# Designing a minibinder against acylphosphatase

The site on acylphosphatase poses a mixed chemical problem. Arginines and lysines surround exposed aromatic side chains and glutamine-bearing loops, so a binder has to cover nonpolar surface while accommodating charged and polar neighbours. We follow a 64-residue helical minibinder through a series of mutants, each compared with the parent, meaning the best design so far. Every structure and binding effect here is predicted from modelled interfaces, and none is measured.

Target sequence: MLPKHYRSQRVCRSVCERVAACQAFRSTMSSEDLMSVDYEVYGRVQGVFFRKYTQAEGKRLGLVGWVQNTDAGTVQGQLQGPSSKVKEMQEWLQSTGSPQSKIMKAEFKNEKKIQSLDHSTFKIVRP

Starting binder: SNEEDMITRAAAEEAVRNIARWHLEDNGTPLTEEQVDRVIEQMRAVLSPEEIELVRRIFRRMLA

The two are predicted to dock like this:
């Protein structure tokens, strides 16, 4: 089955257009857009330190955001940072994860350009 | 303070239980001591020496 996030340029673009306009106005020192994406990872992903590894990898890539276990047995969160690093992190979430995890799939939603980061670090979130 | 960053014993016990159970389900054999050593070595990427020793003690109790 094709990934649901394959077409990041999906039908409803009104928010993305406003963000892109603001970003173009303020982009002066970097050639790389900031991106935001929400994620959910399915599989054997809880109780294998997945959140600690996610936080470590996010920090290594210079990303901010958060990660949390869900009651449904998945791991969810948000990634923000330079577009290339967000894509590297998405790849890690799809195929790598923590050494003892077994990822069945990763889903991504709300992929968009942003003008500024909404987080100061990469946190593990508790209920 | 920095002390609350340490994993709980409950989290360590859950991880050991899952790793052992899933290894057995996938491979049909229990973890060997050598395999446990490799698993623990990988955890050094995100766990402190104190947390590693906690996990190691739990594995040893499980394998005994």
């Amino acid at each position: 089955m094709l990934p649901k996030h394959y077409r990041s340029q999906r039908v409803c673009r009104s928010v993305c257009e406003r963000v892109a306009a603001c970003q173009a106005f303020r982009s002066t020192m970097s050639s790389e857009d900031l991106m935001s994406v929400d994620y959910e990872v399915y599989g054997r992903v809880q109780g294998v330190f997945f959140r600690k590894y996610t936080q470590a990898e996010g920090k290594r890539l210079g990303l901010v955001g958060w990660v949390q276990n869900t009651d449904a047995g998945t791991v969810q969160g948000q990634l923000q940072g330079p577009s290339s690093k967000v894509k590297e992190m998405q790849e890690w979430l799809q195929s790598t994860g923590s050494p003892q995890s077994k990822i069945m799939k990763a889903e991504f939603k709300n992929e968009k350009k942003i003008q500024s980061l909404d987080h100061s670090t990469f946190k593990i979130v508790r209920p | 303070s920095n002390e609350e960053d340490m994993i709980t014993r409950a989290a360590a016990e859950e991880a050991v239980r899952n790793i052992a159970r899933w290894h057995l389900e996938d491979n049909g054999t229990p973890l060997t001591e050598e395999q446990v050593d490799r698993v623990i070595e990988q955890m050094r990427a995100v766990l402190s020496p104190e947390e590693i020793e906690l996990v190691r003690r739990i594995f040893r109790r499980m394998l005994a």

## 1. E14D+V39F+E51Q

Introduced into this binder, E14D+V39F+E51Q is a large predicted setback for binding. In the parent, E14 lies against target G47, V39 against target Q100, and E51 grazes target K52. The mutant has no reliable pose. Crowding by phenylalanine is plausible, but the three mutations cannot be separated.

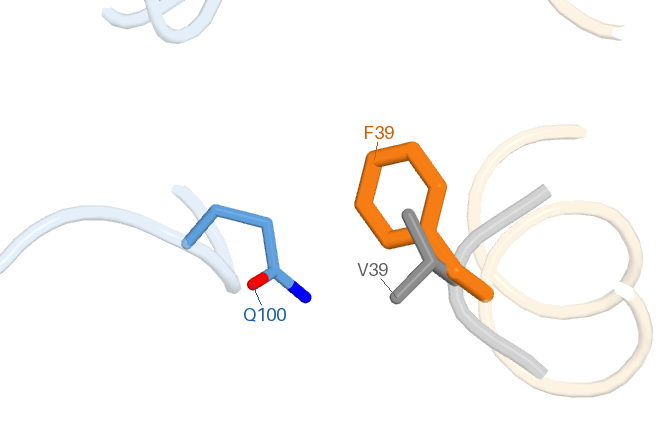
V39F beside target Q100, overlaid on the parent's pose, with the old side chain gray, the new one orange and target residues blue. In every panel, a dashed line is a polar contact in that particular model; the discussion ignores those that don't recur across predictions.

## 2. E14R+A15S

The E14R+A15S mutant should bind about as well as the parent. On the binder's first helix, R14 trades packing on target G47 for a hydrogen bond to target Q46. S15 keeps alanine's contact with target F49 and hydrogen-bonds to the G47 backbone, while binder N18 switches from that backbone to Q46's. New polar contacts need not bring a net gain, and the parent stays.

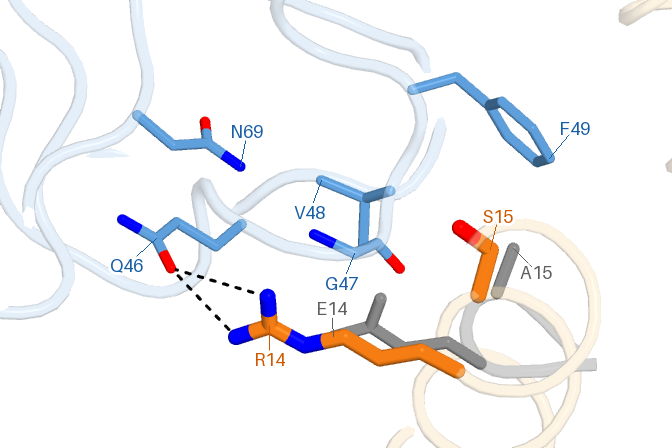
A15S and E14R with target Q46, G47 and F49.

## 3. D26S+Q42A+L47V

Given D26S+Q42A+L47V, predicted binding drops steeply. The parent's D26 forms a salt bridge with target R44, its Q42 engages target Y53, P99 and Q100, and its L47 covers target F49 and K52. No dependable pose emerges, perhaps because trimming all three removes too much support.

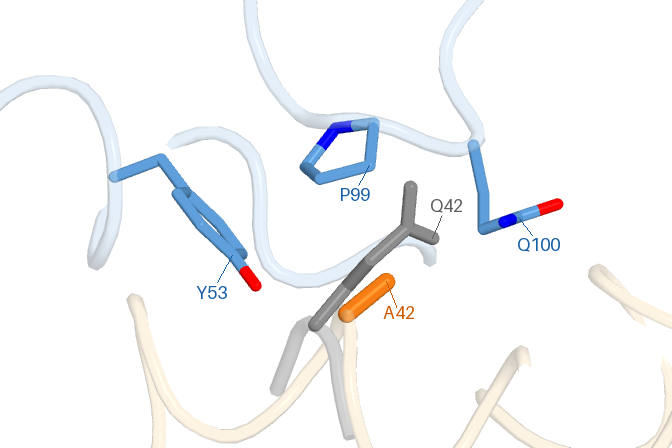
Q42A overlaid on the parent's pose, with target Y53, P99 and Q100.

## 4. M43L+L47E

Applied to this binder, M43L+L47E yields a much looser predicted complex. Binder M43 and L47 both rest on target F49 in the parent, and the mutant cannot be placed with confidence. Glutamate might seem to suit the nearby target K52, but burying its charge against an aromatic ring would probably be costly.

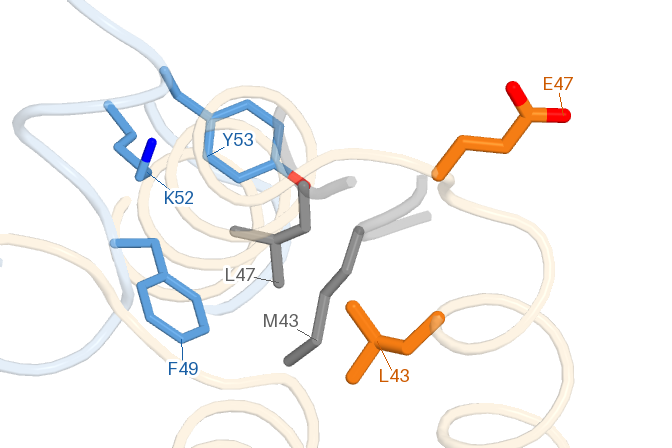
L47E and M43L overlaid on the parent's pose, with target F49, K52 and Y53.

## 5. D5Y+A11E+A15S

D5Y+A11E+A15S is a predicted improvement for binding. In the binder's N-terminal loop, D5 only brushes target K52. Y5 lies against target K52, I124 and R126, hydrogen-bonds to R51, and makes a backbone hydrogen bond with K52. Binder M6 gains a backbone hydrogen bond with target R126.

On the first helix, E11 replaces alanine's faint contact with target F49 by a salt bridge to target R51, and S15 fits against target G47 and F49. Engaging the basic patch likely helps, though no mutation is tested alone. This mutant becomes the parent.

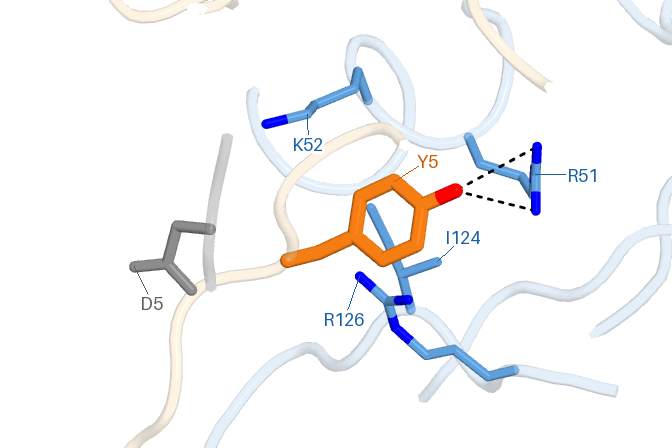
D5Y with target R51, K52, I124 and R126.

## 6. Y5W+V46F

The Y5W+V46F mutant should bind far less tightly than the parent. Binder W5 retains tyrosine's packing but lacks its hydrogen bond to target R51. On the second helix, F46 keeps valine's contact with target Y53 but leaves K52 for A56. Either larger ring could be disturbing the fit.

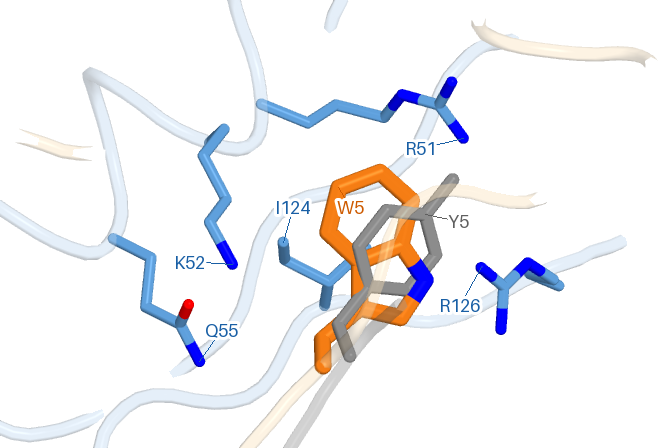
Y5W with target R51, K52, I124 and R126.

## 7. E11D+Q42S

With E11D+Q42S, predicted binding drops. The shorter binder D11 pairs with target R126 instead of R51. Binder S42 keeps the backbone hydrogen bond with target Y53 and the packing on P99, but loses the hydrogen bond to Q100. The binder's Y5 and M6 also lose hydrogen bonds, suggesting that side-chain reach supports the surrounding network.

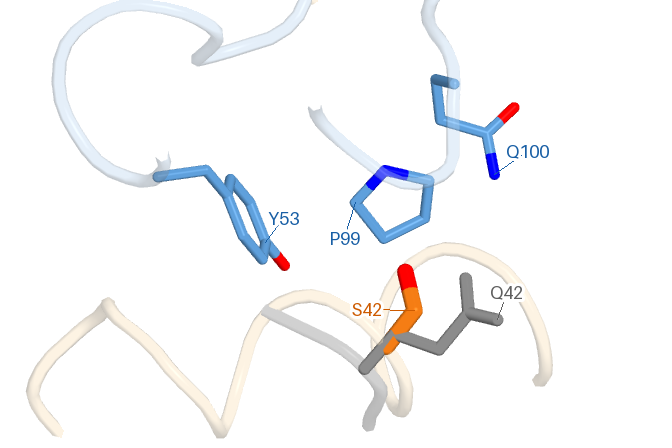
Q42S with target Y53, P99 and Q100.

## 8. Y5D+M6P+V16A

Y5D+M6P+V16A yields a binder predicted to match the parent, which is retained. Binder D5 gives up tyrosine's contacts with target R51 and R126, but keeps I124 and the backbone bond with K52, and hydrogen-bonds to Q55. Binder P6 preserves the backbone bond with target R126, and position 16 makes no steady contact either way. Tyrosine thus appears dispensable in this combination.

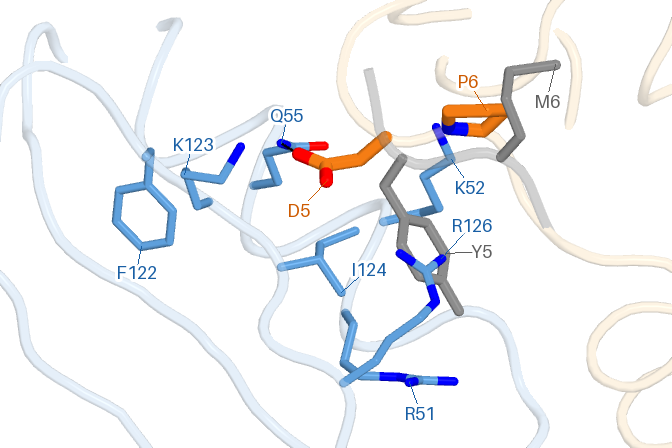
Y5D and M6P with target R51, K52, Q55, I124 and R126.

## 9. Y5F+E25Y+V46S

Y5F+E25Y+V46S is a severe setback for predicted binding. It removes the binder hydroxyl near target R51, the carboxylate paired with target R44, and the valine lying on target K52 and Y53. Without a credible pose, we cannot tell which loss matters most.

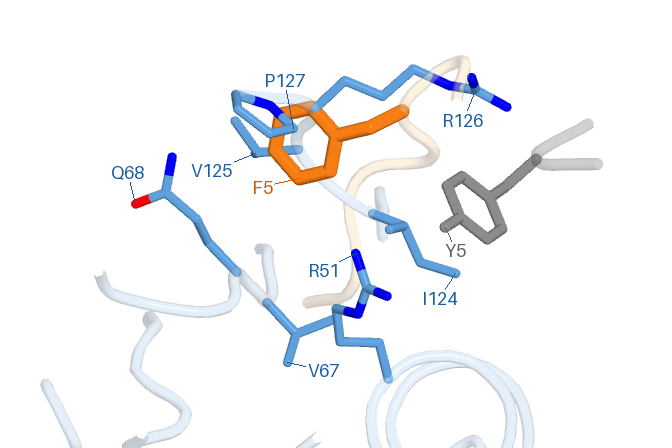
Y5F overlaid on the parent's pose, with target R51, I124 and R126.

## 10. E14R+V39I

The E14R+V39I mutant should bind more tightly than the parent. Binder R14 again exchanges packing on target G47 for a hydrogen bond to Q46, and I39 rests on target Q100 as valine did. Binder V55 gains contact with target F49, although binder Q42 loses its hydrogen bond to Q100.

E14R brought no clear gain in mutant 2, so the benefit may come from isoleucine's slightly greater bulk or from the changed background. Both mutations are carried forward in the new parent.

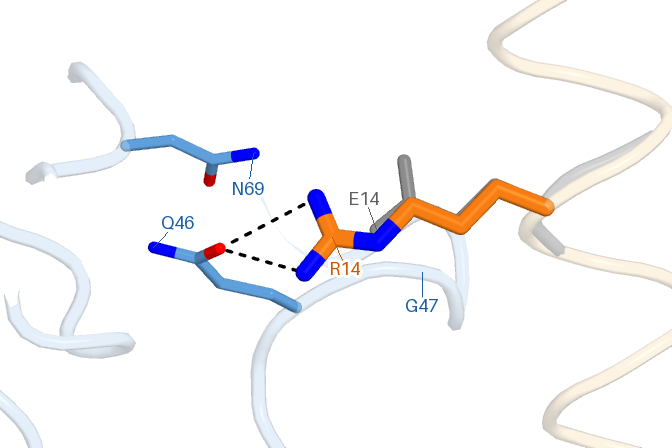
E14R with target Q46, G47 and N69.

## 11. M6P+I40L+M43F

Given M6P+I40L+M43F, predicted binding stays about level, and the parent stands. Binder F43 extends methionine's contact with target F49 to Y53, P99 and Q100. Binder P6 keeps its backbone bond, and position 40 has no steady target contact. However, binder Y5 loses its hydrogen bonds to target R51 and R126, which may offset the broader packing.

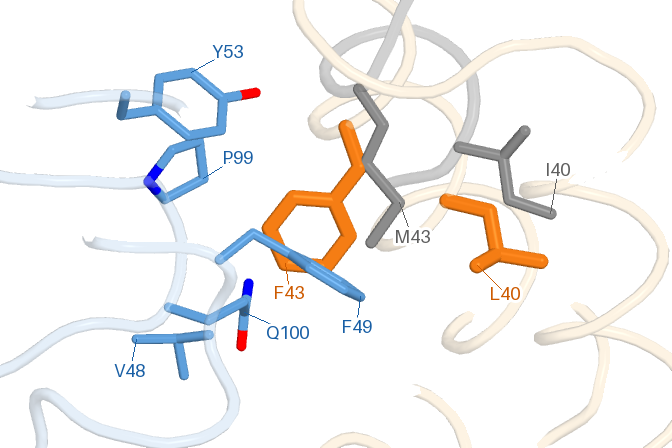
M43F and I40L with target F49, Y53, P99 and Q100.

## 12. S15T+E51D+V55K

S15T+E51D+V55K yields a far weaker binder in the prediction, with no trustworthy pose. The parent's S15 and V55 both touch target F49, and its E51 forms a salt bridge with target K52. Branching at 15, a shorter acid at 51 or a charge beside the ring could each be responsible.

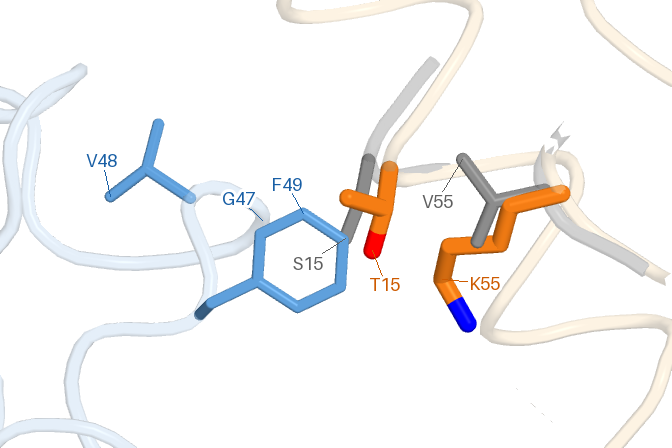
S15T and V55K overlaid on the parent's pose, with target G47, V48 and F49.

## 13. S15R+V46I

Introduced into the parent, S15R+V46I is a major predicted setback. Binder R15 still touches target G47 and F49, but brings positive charge close to target R51. Binder I46 adds target F49 to valine's contacts with K52 and Y53. Binder Y5 and M6 lose hydrogen bonds, so repulsion or crowding may be unsettling the N-terminal loop.

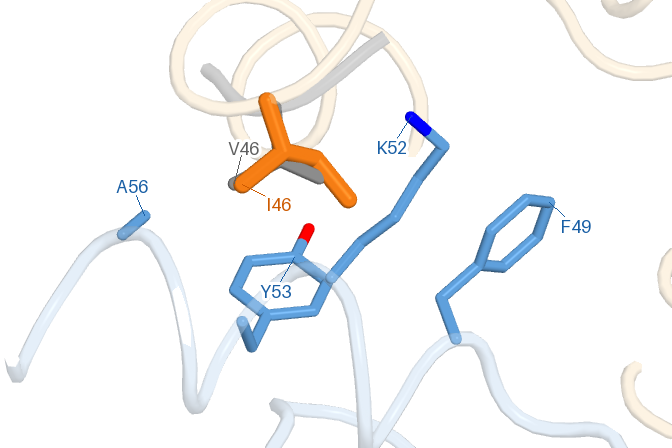
V46I with target F49, K52, Y53 and A56.

## 14. M6P+M43F

The M6P+M43F mutant should bind about as well as the parent, which again stays. Binder P6 holds the backbone bond with target R126, and F43 reaches beyond target F49 to Y53 and Q100. Meanwhile, binder Y5 loses its packing on target K52, and binder V55 leaves F49. Comparison with mutant 11 suggests that I40L matters little.

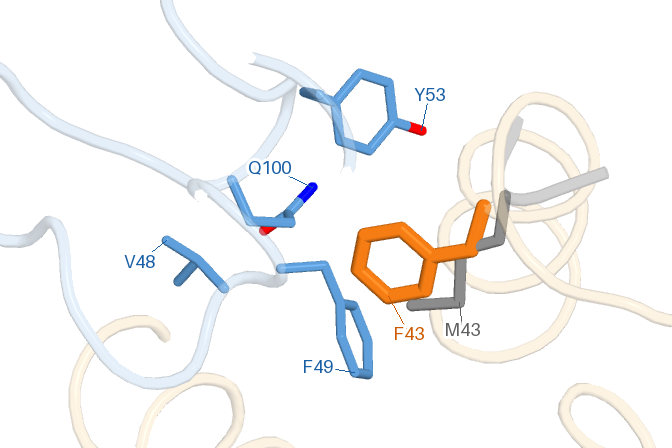
M43F with target V48, F49, Y53 and Q100.

## 15. T8Q+W22Y+Q42V

With T8Q+W22Y+Q42V, predicted binding falls sharply and the pose becomes uncertain. The parent's T8 hardly reaches target R126, whereas its W22 covers target R44 and V48, and its Q42 meets target Y53 and P99. A smaller ring at 22 or a branched residue at 42, where it suits a helix less well, is the likelier cause.

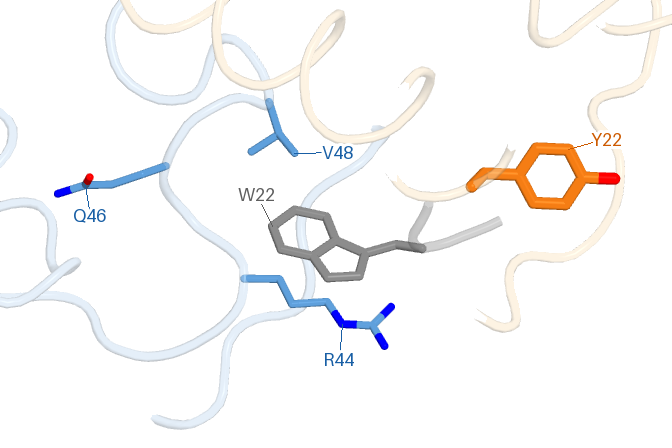
W22Y overlaid on the parent's pose, with target R44, Q46 and V48.

## 16. Y5L+M6L+S15Q

Y5L+M6L+S15Q yields a much looser modelled complex. Binder L5 only skims target K52 and R126, and L6 loses the backbone bond with R126. Binder Q15 gains a hydrogen bond to the target F49 backbone, but binder R14 and N18 both release target Q46. The larger residue at 15 may displace the helix while the loop loses its hold.

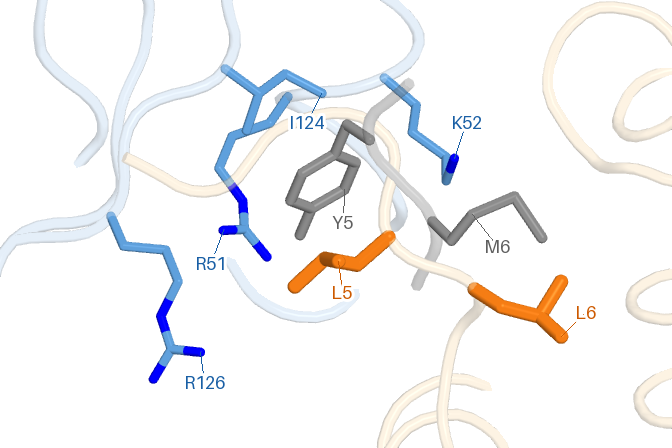
Y5L and M6L with target R51, K52, I124 and R126.

## 17. Y5F+I19Q+D26K

Y5F+I19Q+D26K is a large setback for predicted binding. Binder F5 packs like tyrosine but cannot make its hydroxyl hydrogen bonds, and Q19 touches target Q100 as isoleucine did. Binder K26 abandons aspartate's salt bridges with target R44 and K102. Reversing charge beside these basic residues is a likely contributor.

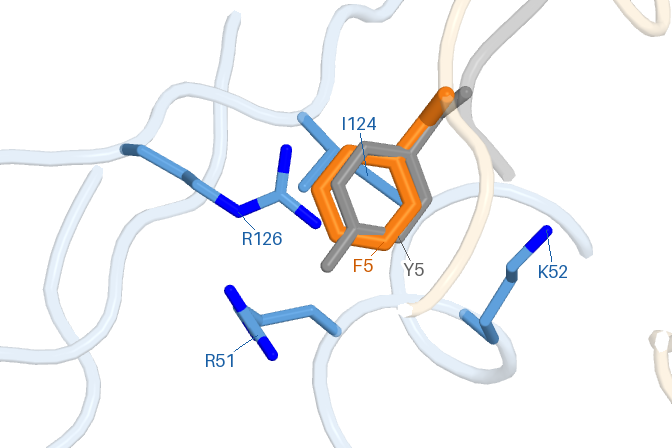
Y5F with target R51, K52, I124 and R126.

## 18. E25P+D26E

The E25P+D26E mutant should bind less tightly than the parent. Binder E26 preserves the salt bridges with target R44 and K102, but P25 loses glutamate's pairing with R44, and binder I39 leaves target Q100. The missing charge, or proline's distortion of the helix, probably explains the decline.

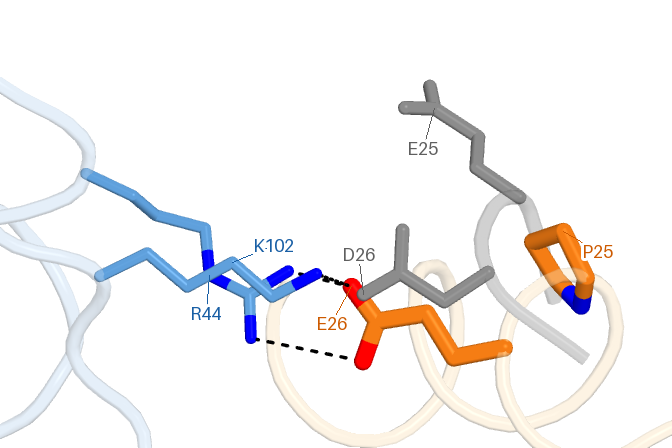
D26E and E25P with target R44 and K102.

## The resulting design

The best design is mutant 10, which carries D5Y+A11E+E14R+A15S+V39I. It has a confidently modelled interface and is predicted to bind far better than the starting binder.

Final binder: SNEEYMITRAEAERSVRNIARWHLEDNGTPLTEEQVDRIIEQMRAVLSPEEIELVRRIFRRMLA

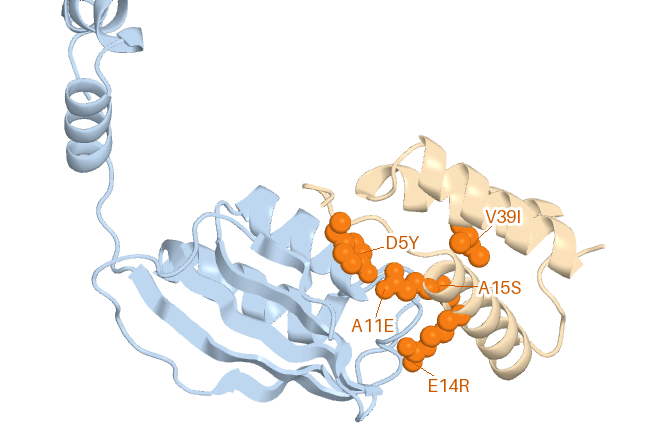
The final complex, with the target pale blue, the binder pale orange and the side chains that differ from the start as orange spheres.

## What this target wants

The predictions favor nonpolar cover for target F49 and Y53, supplied by binder I7, M43, V46, L47 and V55. Position 43 accepts methionine or phenylalanine, whereas every mutant altering V46 or L47 fares much worse. Binder W22 covers target R44 and V48, I19 and I39 rest on target Q100, and Q42 meets target Y53 and P99.

Around this core, the predictions favor acids facing the target's basic residues: binder E11 toward R51 and R126, E25 and D26 toward R44, D26 also toward K102, and E51 toward K52. Binder R14 and N18 provide hydrogen bonds to target Q46. Position 15 does best when small, and position 5 with tyrosine, although aspartate holds level there alongside M6P+V16A.

The changes to avoid appear to be positive charge at binder positions 15 or 26, charge against target F49, extra bulk at 15, and proline in place of E25. These lessons remain inferences, because every mutant combines several mutations.